The target is a bacterial DUF2188 domain-containing protein: MAKQDTHHVVPNPDGGWNVKRGGGQKASHHTETKAEAEKIARGISKNQGTELIIHGKDGKIQRKDSHGNDPYPPQG

The starting antibody Fv, with VH and VL each numbered sequentially: VH: QVQLVQSGAEVKKPGASVKVSCKGSGYTSTNASIHWVRQAPGQRLEWIGEIILSYGLIYYNQKFKGRVTLTVDISASTAYMELSSLRSEDTAVYYCARKEFRSPGKPLRIVWGQGTLVTVSS VL: DVVMTQSPLSLPVTPGEPASISCRSSQSLLYDDGITFLNWYLQKPGQSPQLLIYGASKRASGVPDRFSGSGSGTDFTLKISRVEAEDVGVYYCMQSLQVPYTFGQGTKVEIK

Folding the sequences together gives this model.
């Protein structure tokens, strides 16, 4: 059975931040700032119904956001 | 060059709605967001909201709760801001601004529309 | 909301002299990726705002190097090393870390 798909915001070792699908080898986006990557990844994650996972600079998970499975604050 | 051209000035009565358009040209990517900002006469700039062009994510200033709607028509390269239940204090110049999401090492680019005067008078 | 406070609100200048504008935020603008979400804009008379400085200290494309930004955390400064006549207008600081994004009151720079 397939597990719930995820999208990740992770640091890039060469600078900036990547948006990656969980289990994927290749980033779909590479941005200058974490905030930019978060905005992109949140949009993709919401549209595809995946869990959004935000990592810190050290690569450790800081936050998870399940748009389709958890209550979220309303969009403004 | 990237350009944003906004719709023309509008005069409205209290209680009406206004829909301002912001048409973009000179770019090939929807990897960006459109911000809406207004400036009442003699006042500071005030942020209204942001719509992310490719992904449909929208952030609103809570001050405008329930009165503002941001939309985009990707095929027409046009963003819209609709403000309803207008009041006299909504008289302002309304701006759109396009902020690119950038690759590492690239400078931040923000391009502004020319502004749209909306006058609300009783 | 994050409150942005500018000083001074009016700044008459003589061309060729330096100018300095202060901006303070009610909360730190530093994000956990090391980026500071503080921009400076210039709104020339009758025009739309234009970006001068982002990330507290980085000049936007096409901005002359007489403009510089500095500061960290909650205290920020915009400097113009030699004011020119074309620099007149209202300068705004803006934070873009926390929704709603907010602007300072503006500092009107004019030739005296």
């Amino acid at each position: 059975m397939a597990k719930q798909d995820t999208h990740h915001v992770v640091p890039n070792p060469d600078g900036g931040w990547n948006v990656k699908r969980g289990g994927g080898q290749k980033a779909s986006h590479h941005t200058e700032t974490k905030a930019e990557a978060e905005k992109i990844a949140r949009g993709i994650s919401k549209n595809q119904g995946t869990e959004l996972i935000i990592h810190g600079k050290d690569g450790k998970i800081q936050r998870k956001d399940s748009h389709g499975n958890d209550p979220y604050p309303p969009q403004g | 060059q990237v350009q944003l051209v906004q719709s023309g000035a509008e005069v409205k009565k209290p209680g009406a709605s206004v829909k301002v358009s912001c048409k973009g040209s000179g770019y090939t990517s929807t990897n960006a967001s459109i911000h809406w900002v207004r400036q009442a006469p003699g006042q500071r700039l005030e942020w209204i909201g942001e719509i992310i062009l490719s992904y449909g994510l929208i952030y609103y200033n809570q001050k405008f709760k329930g009165r503002v709607t941001l939309t985009v028509d990707i095929s027409a390269s046009t963003a819209y801001m609709e403000l309803s239940s207008l009041r006299s204090e909504d008289t302002a110049v309304y701006y759109c601004a396009r902020k690119e999401f950038r690759s590492p090492g690239k400078p931040l680019r923000i391009v502004w529309g020319q502004g749209t005067l909306v006058t609300v008078s009783s | 909301d994050v409150v942005m406070t500018q000083s001074p609100l009016s700044l008459p200048v003589t061309p060729g002299e330096p100018a300095s504008i202060s901006c303070r935020s009610s909360q730190s603008l530093l994000y956990d990726d090391g980026i500071t979400f503080l921009n400076w804009y210039l709104q020339k008379p009758g025009q739309s705002p234009q970006l001068l400085i982002y990330g507290a200290s980085k000049r936007a494309s096409g901005v002359p190097d007489r403009f510089s930004g500095s500061g960290s955390g909650t205290d920020f400064t915009l400097k113009i090393s030699r004011v020119e006549a074309e620099d007149v207008g209202v300068y705004y600081c803006m934070q873009s870390l926390q929704v709603p994004y907010t602007f300072g009151q503006g500092t009107k720079v004019e030739i005296k």

All structures and effects on binding described here are computed, not measured.

## Variant 1: VH N31S / VL G34P

The paired change VH N31S / VL G34P strongly reduces predicted binding relative to the starting design. VH N31 only grazes target H29 and I40, as VL G34 does target K57, so lost contacts do little to explain why the variant has no reliable bound model. Proline may restrict a CDR-L1 backbone that depends on the flexibility of glycine, although its effect cannot be separated from that of the serine.

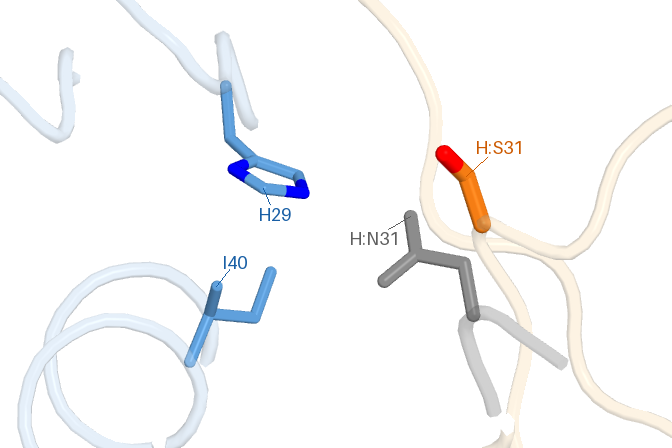
VH N31S near target H29 and I40, with the old side chain in gray, the new one in orange and target residues in blue. In every panel, a dashed line is a polar contact in that particular model; the text goes by what most predictions agree on, which may be fewer bonds.

## Variant 2: VH Y55M / VL D33P

With VH Y55M / VL D33P, the Fv is predicted to bind far worse than the starting design. In CDR-H2, VH Y55 hydrogen-bonds to target H29, lies against I40, G43 and I44, and makes a backbone hydrogen bond to N47. In CDR-L1, VL D33 rests on target W17 and K34 and forms hydrogen bonds with K34 and K57. The variant cannot be placed with confidence. Methionine lacks the ring and hydroxyl of tyrosine, and proline lacks both a carboxylate and a backbone NH, so either change could be responsible.

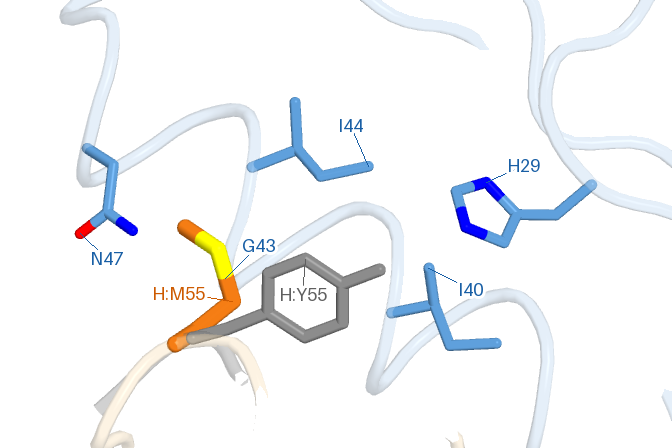
VH Y55M with target H29, I40, G43, I44 and N47.

## Variant 3: VL G34A/K58S

VL G34A/K58S underperforms the starting design in silico by a wide margin. Serine cannot keep the salt bridge between VL K58, in CDR-L2, and target E32. Alanine may also constrain the loop at VL G34, which has almost no target contact. No dependable complex is obtained, and both explanations remain open.

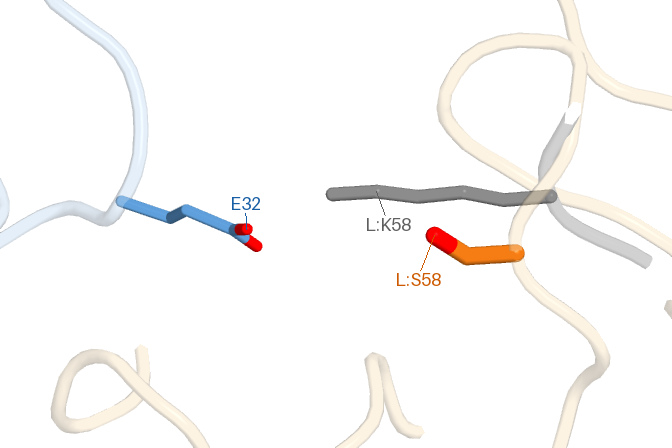
VL K58S beside target E32.

## Variant 4: VH I58R

Predicted binding is essentially unchanged by VH I58R. Neither side chain makes a steady target contact from this CDR-H2 position, which probably explains the tolerance. A salt bridge appears elsewhere, between VH R102 and target E36, without a net benefit, and the starting design is retained.

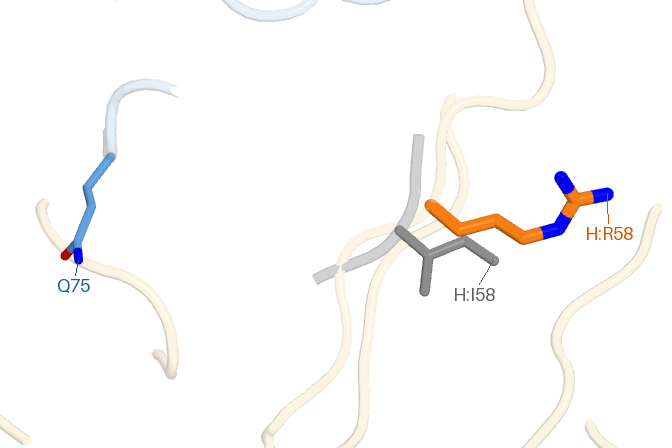
VH I58R with target Q75.

## Variant 5: VH R102S / VL I35S

VH R102S / VL I35S improves predicted binding and becomes the best design so far. In CDR-H3, VH R102 lies against target E32 and uses its backbone to hydrogen-bond to E32 and E36. Serine keeps the backbone bond to target E36, while its hydroxyl bonds to E36 and to the E32 backbone. VL S35, in CDR-L1, contacts target T33 as isoleucine does.

Nearby, VH K99 exchanges a close approach to the like-charged target K39 for a salt bridge with E36, and VH F101 gains contact with target H29. VH Y59 trades its hydrogen bond to target R42 for packing against K39, and VH Y55 loses its bond to target N47. Better charge pairing may underlie the gain, but neither change can be credited alone.

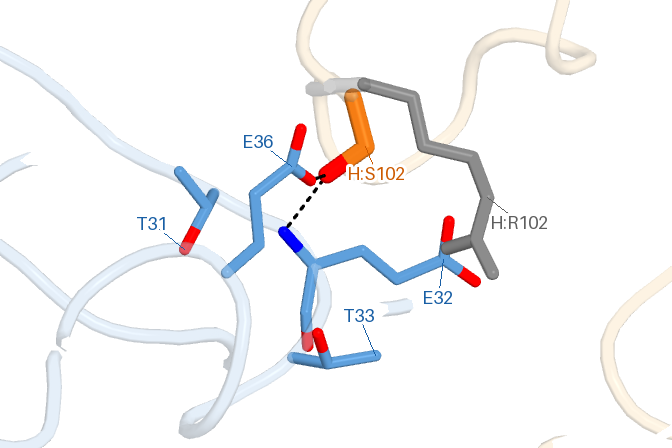
VH R102S with target T31, E32, T33 and E36.

## Variant 6: VH S102H / VL D33Q

Predicted affinity is much lower for VH S102H / VL D33Q than for the best design so far. Histidine removes the serine hydroxyl that bonds to target E32 and E36. Glutamine, longer than aspartate and uncharged, may fit poorly beside target W17 and K34. Without a trustworthy bound model, the contribution of each is unresolved.

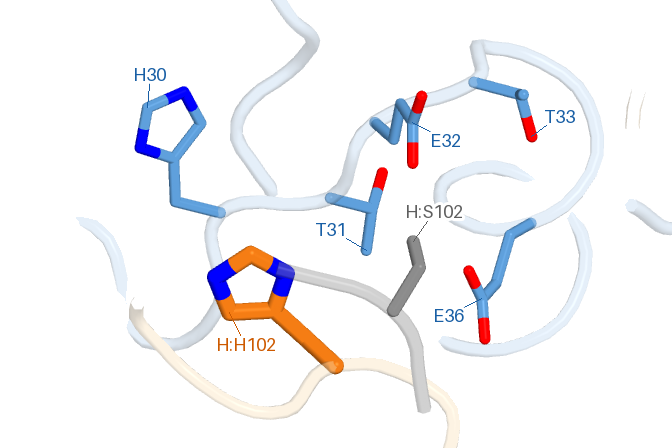
VH S102H among target H30, T31, E32, T33 and E36.

## Variant 7: VH Y55H / VL D32K

The combination VH Y55H / VL D32K is computed to be highly unfavorable. VH Y55 covers target H29, G43 and I44, a partly nonpolar surface that may suit the smaller, more polar histidine less well. VL D32 forms a salt bridge with target K34, so lysine plausibly turns attraction into repulsion. The variant's own contacts are too uncertain to confirm either idea.

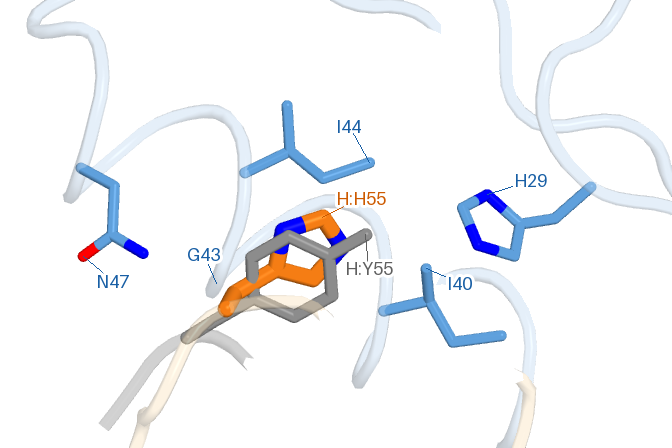
VH Y55H with target H29, I40, G43, I44 and N47.

## Variant 8: VH F101Y/P104G

Two CDR-H3 changes, VH F101Y/P104G, sharply reduce predicted binding. VH F101 sits against target H29 and I40, and VH P104 against target H30, T31 and E32. The variant has no well-defined binding position. An added hydroxyl may be hard to accommodate in the phenylalanine's site, while glycine gives up the proline ring and may loosen the loop.

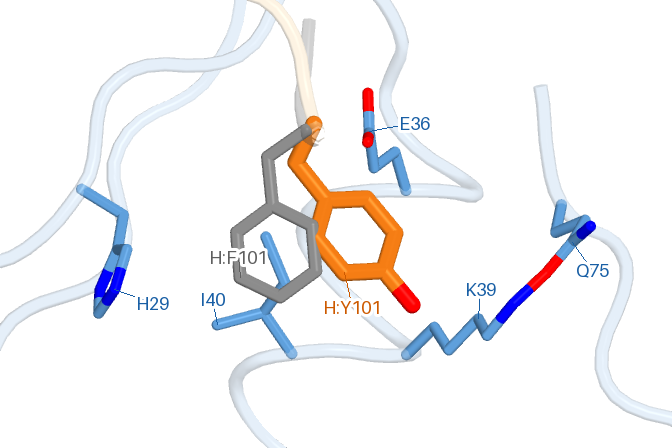
VH F101Y with target H29, E36, K39 and I40.

## Variant 9: VH Y59V / VL D33G

VH Y59V / VL D33G is predicted to bind much worse than the best design so far. Valine is probably too short to replace the VH Y59 ring against target K39, and glycine removes the VL D33 side chain that meets target W17 and K34. Lost contact at either site is plausible, though no reliable complex is available to show it.

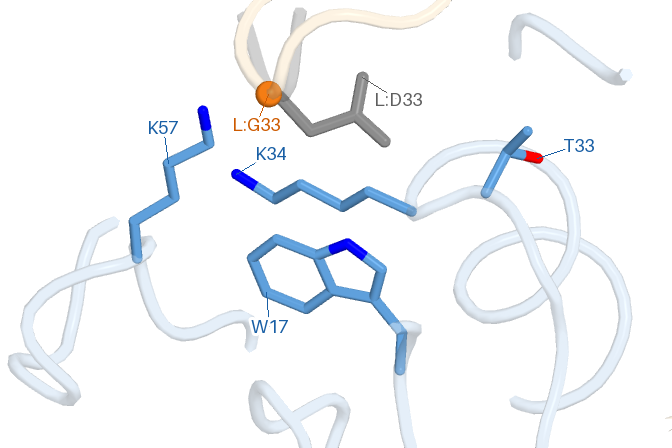
VL D33G with target W17, T33, K34 and K57.

## Variant 10: VH S102Y

The single change VH S102Y outperforms the best design so far in silico and is carried forward. In place of serine's hydrogen bonds to target E32 and E36, tyrosine spreads across target G15, H30, T31 and E32 and hydrogen-bonds to the D14 backbone. The Fv shifts on the target, losing the salt bridge from VL D32 to target K34 and the hydrogen bonds from VL Y31 and D33 to target R63 and K57, respectively. The broader aromatic contact appears to outweigh these losses, which suggests that bulk alone at this position does not explain the histidine-containing variant.

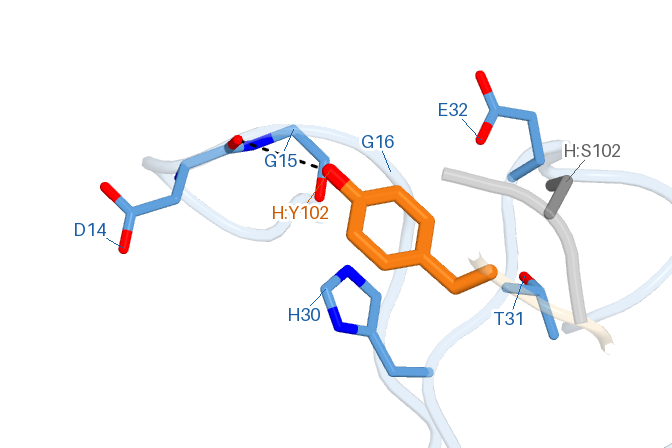
VH S102Y with target D14, G15, H30, T31 and E32.

## Variant 11: VH Y59N / VL Y101W

Predicted affinity is lower with VH Y59N / VL Y101W. Both tyrosines engage target K39: VH Y59 lies along it and bonds to its backbone, and VL Y101 hydrogen-bonds to it from CDR-L3. Asparagine only brushes this lysine, and tryptophan makes no steady target contact. Gains elsewhere, including VH F101 against target E36 and VL D32 against target K34, apparently do not offset the looser hold on K39.

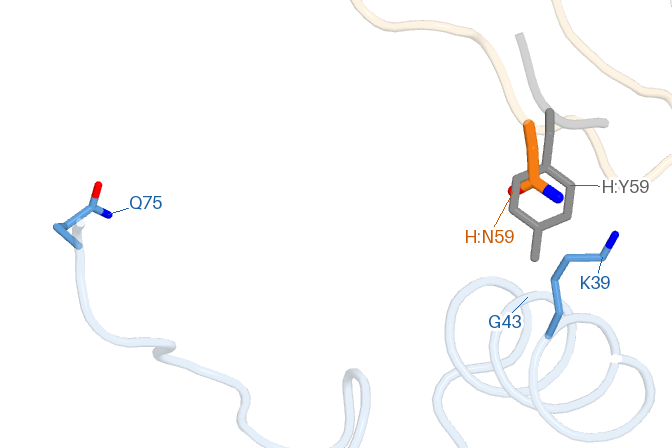
VH Y59N with target K39, G43 and Q75.

## Variant 12: VH L53V / VL L97K

VH L53V / VL L97K underperforms the best design so far in silico. VH L53 makes a backbone hydrogen bond to target H29, and VL L97 has marginal contact with target G76, whereas neither replacement engages the target steadily. VL F37 also loses contact with target T33, while VH S54 gains a hydrogen bond to target H29. These small exchanges do not clearly explain the result.

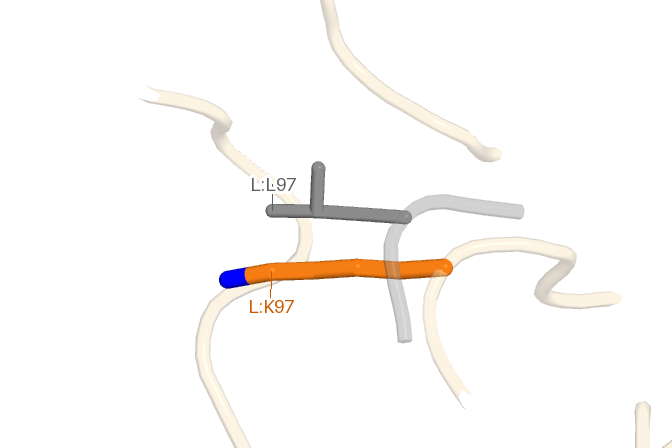
VL L97K, with no target residue close enough to be drawn.

## Variant 13: VH Y55F/Y59S

The CDR-H2 pair VH Y55F/Y59S is computed to be unfavorable. Phenylalanine keeps tyrosine's contact with target I44 and exchanges N47 for H29, and VH S54 gains a hydrogen bond to that histidine. Serine at VH 59, however, loses both the packing and the hydrogen bond with target K39. This loss is the likelier cause, in line with the other variants that shorten VH Y59, although none isolates it.

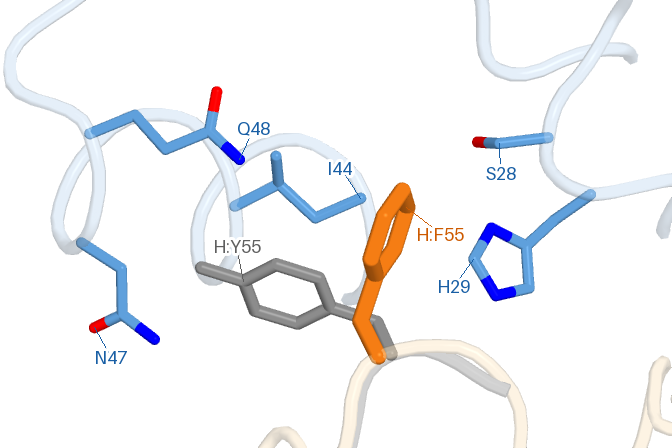
VH Y55F with target S28, H29, I44, N47 and Q48.

## Variant 14: VL F37L/V99D

With VL F37L/V99D, predicted binding is greatly improved, and both changes are kept. In CDR-L3, VL V99 has no steady target contact, whereas aspartate forms a salt bridge with target K39. In CDR-L1, leucine retains phenylalanine's contact with target A35 but not with T33. Elsewhere, VH S54 and Y55 gain contacts with target H29, and VL Y31 recovers its hydrogen bond to target R63. A further acidic partner for target K39 is an attractive explanation, but the leucine may also contribute.

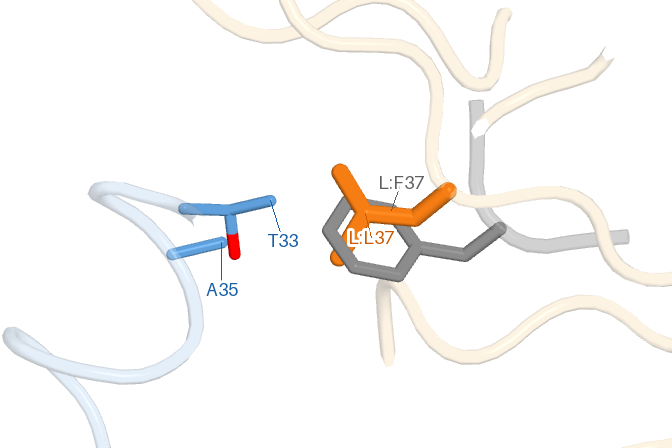
VL F37L beside target T33 and A35.

## Variant 15: VH S54L

VH S54L leaves predicted affinity about the same and is not adopted. Serine's hydrogen bond to target H29 gives way to leucine packing against S28 and H29, and VL Y31 loses its bond to target R63. The added packing may roughly balance the lost polar contacts.

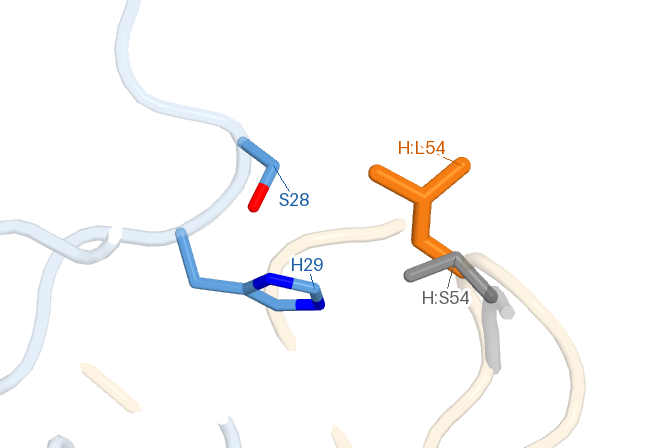
VH S54L beside target S28 and H29.

## Final design and predicted preferences

The best design overall is variant 14, which carries VH R102Y and VL I35S/F37L/V99D and is predicted to bind far better than the starting design.

Its sequence is: VH: QVQLVQSGAEVKKPGASVKVSCKGSGYTSTNASIHWVRQAPGQRLEWIGEIILSYGLIYYNQKFKGRVTLTVDISASTAYMELSSLRSEDTAVYYCARKEFYSPGKPLRIVWGQGTLVTVSS VL: DVVMTQSPLSLPVTPGEPASISCRSSQSLLYDDGSTLLNWYLQKPGQSPQLLIYGASKRASGVPDRFSGSGSGTDFTLKISRVEAEDVGVYYCMQSLQDPYTFGQGTKVEIK

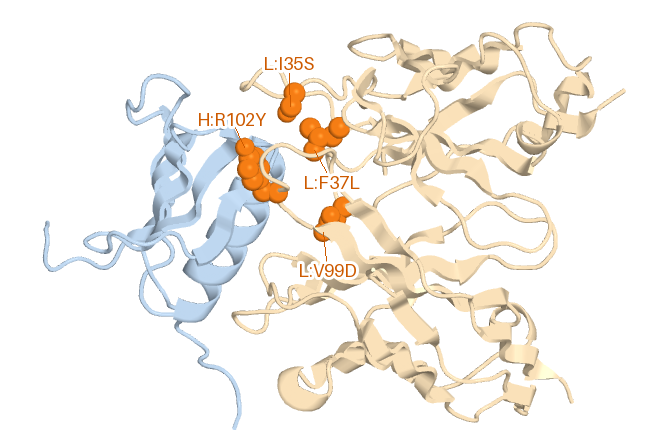
The final complex, with the target in pale blue, the Fv in pale orange and side chains that differ from the start as orange spheres.

The predictions favor a binder that complements the charges on and around the target helix beginning at K34. Target K39 is central, with acidic partners at VH E50 and VL D99 and tyrosines at VH Y59 and VL Y101. Target E32 and E36 pair with VL K58 and VH K99, respectively. In CDR-L1, VL D32 forms salt bridges with target K34 and R63, VL D33 fits against target W17 and K34, and VL Y31 hydrogen-bonds to target E38 and R63.

Aromatic side chains are favored over the neighboring strand and helix surface: VH Y55 on target H29 and I44, VH F101 on target H29, T31 and I40, and VH Y102 between target D14 and E32. The last is the only change whose predicted benefit is shown in isolation. Serine and leucine suffice at VL 35 and 37, while VH 54 tolerates leucine and VH 58 arginine.

The predictions disfavor variants that shorten VH Y59, replace VH Y55, VL D33 or VL G34, reverse the charge of VL D32, remove that of VL K58, or alter VH F101 and P104 together. Each of these cautions rests on paired changes, so the cost at any one position remains an inference.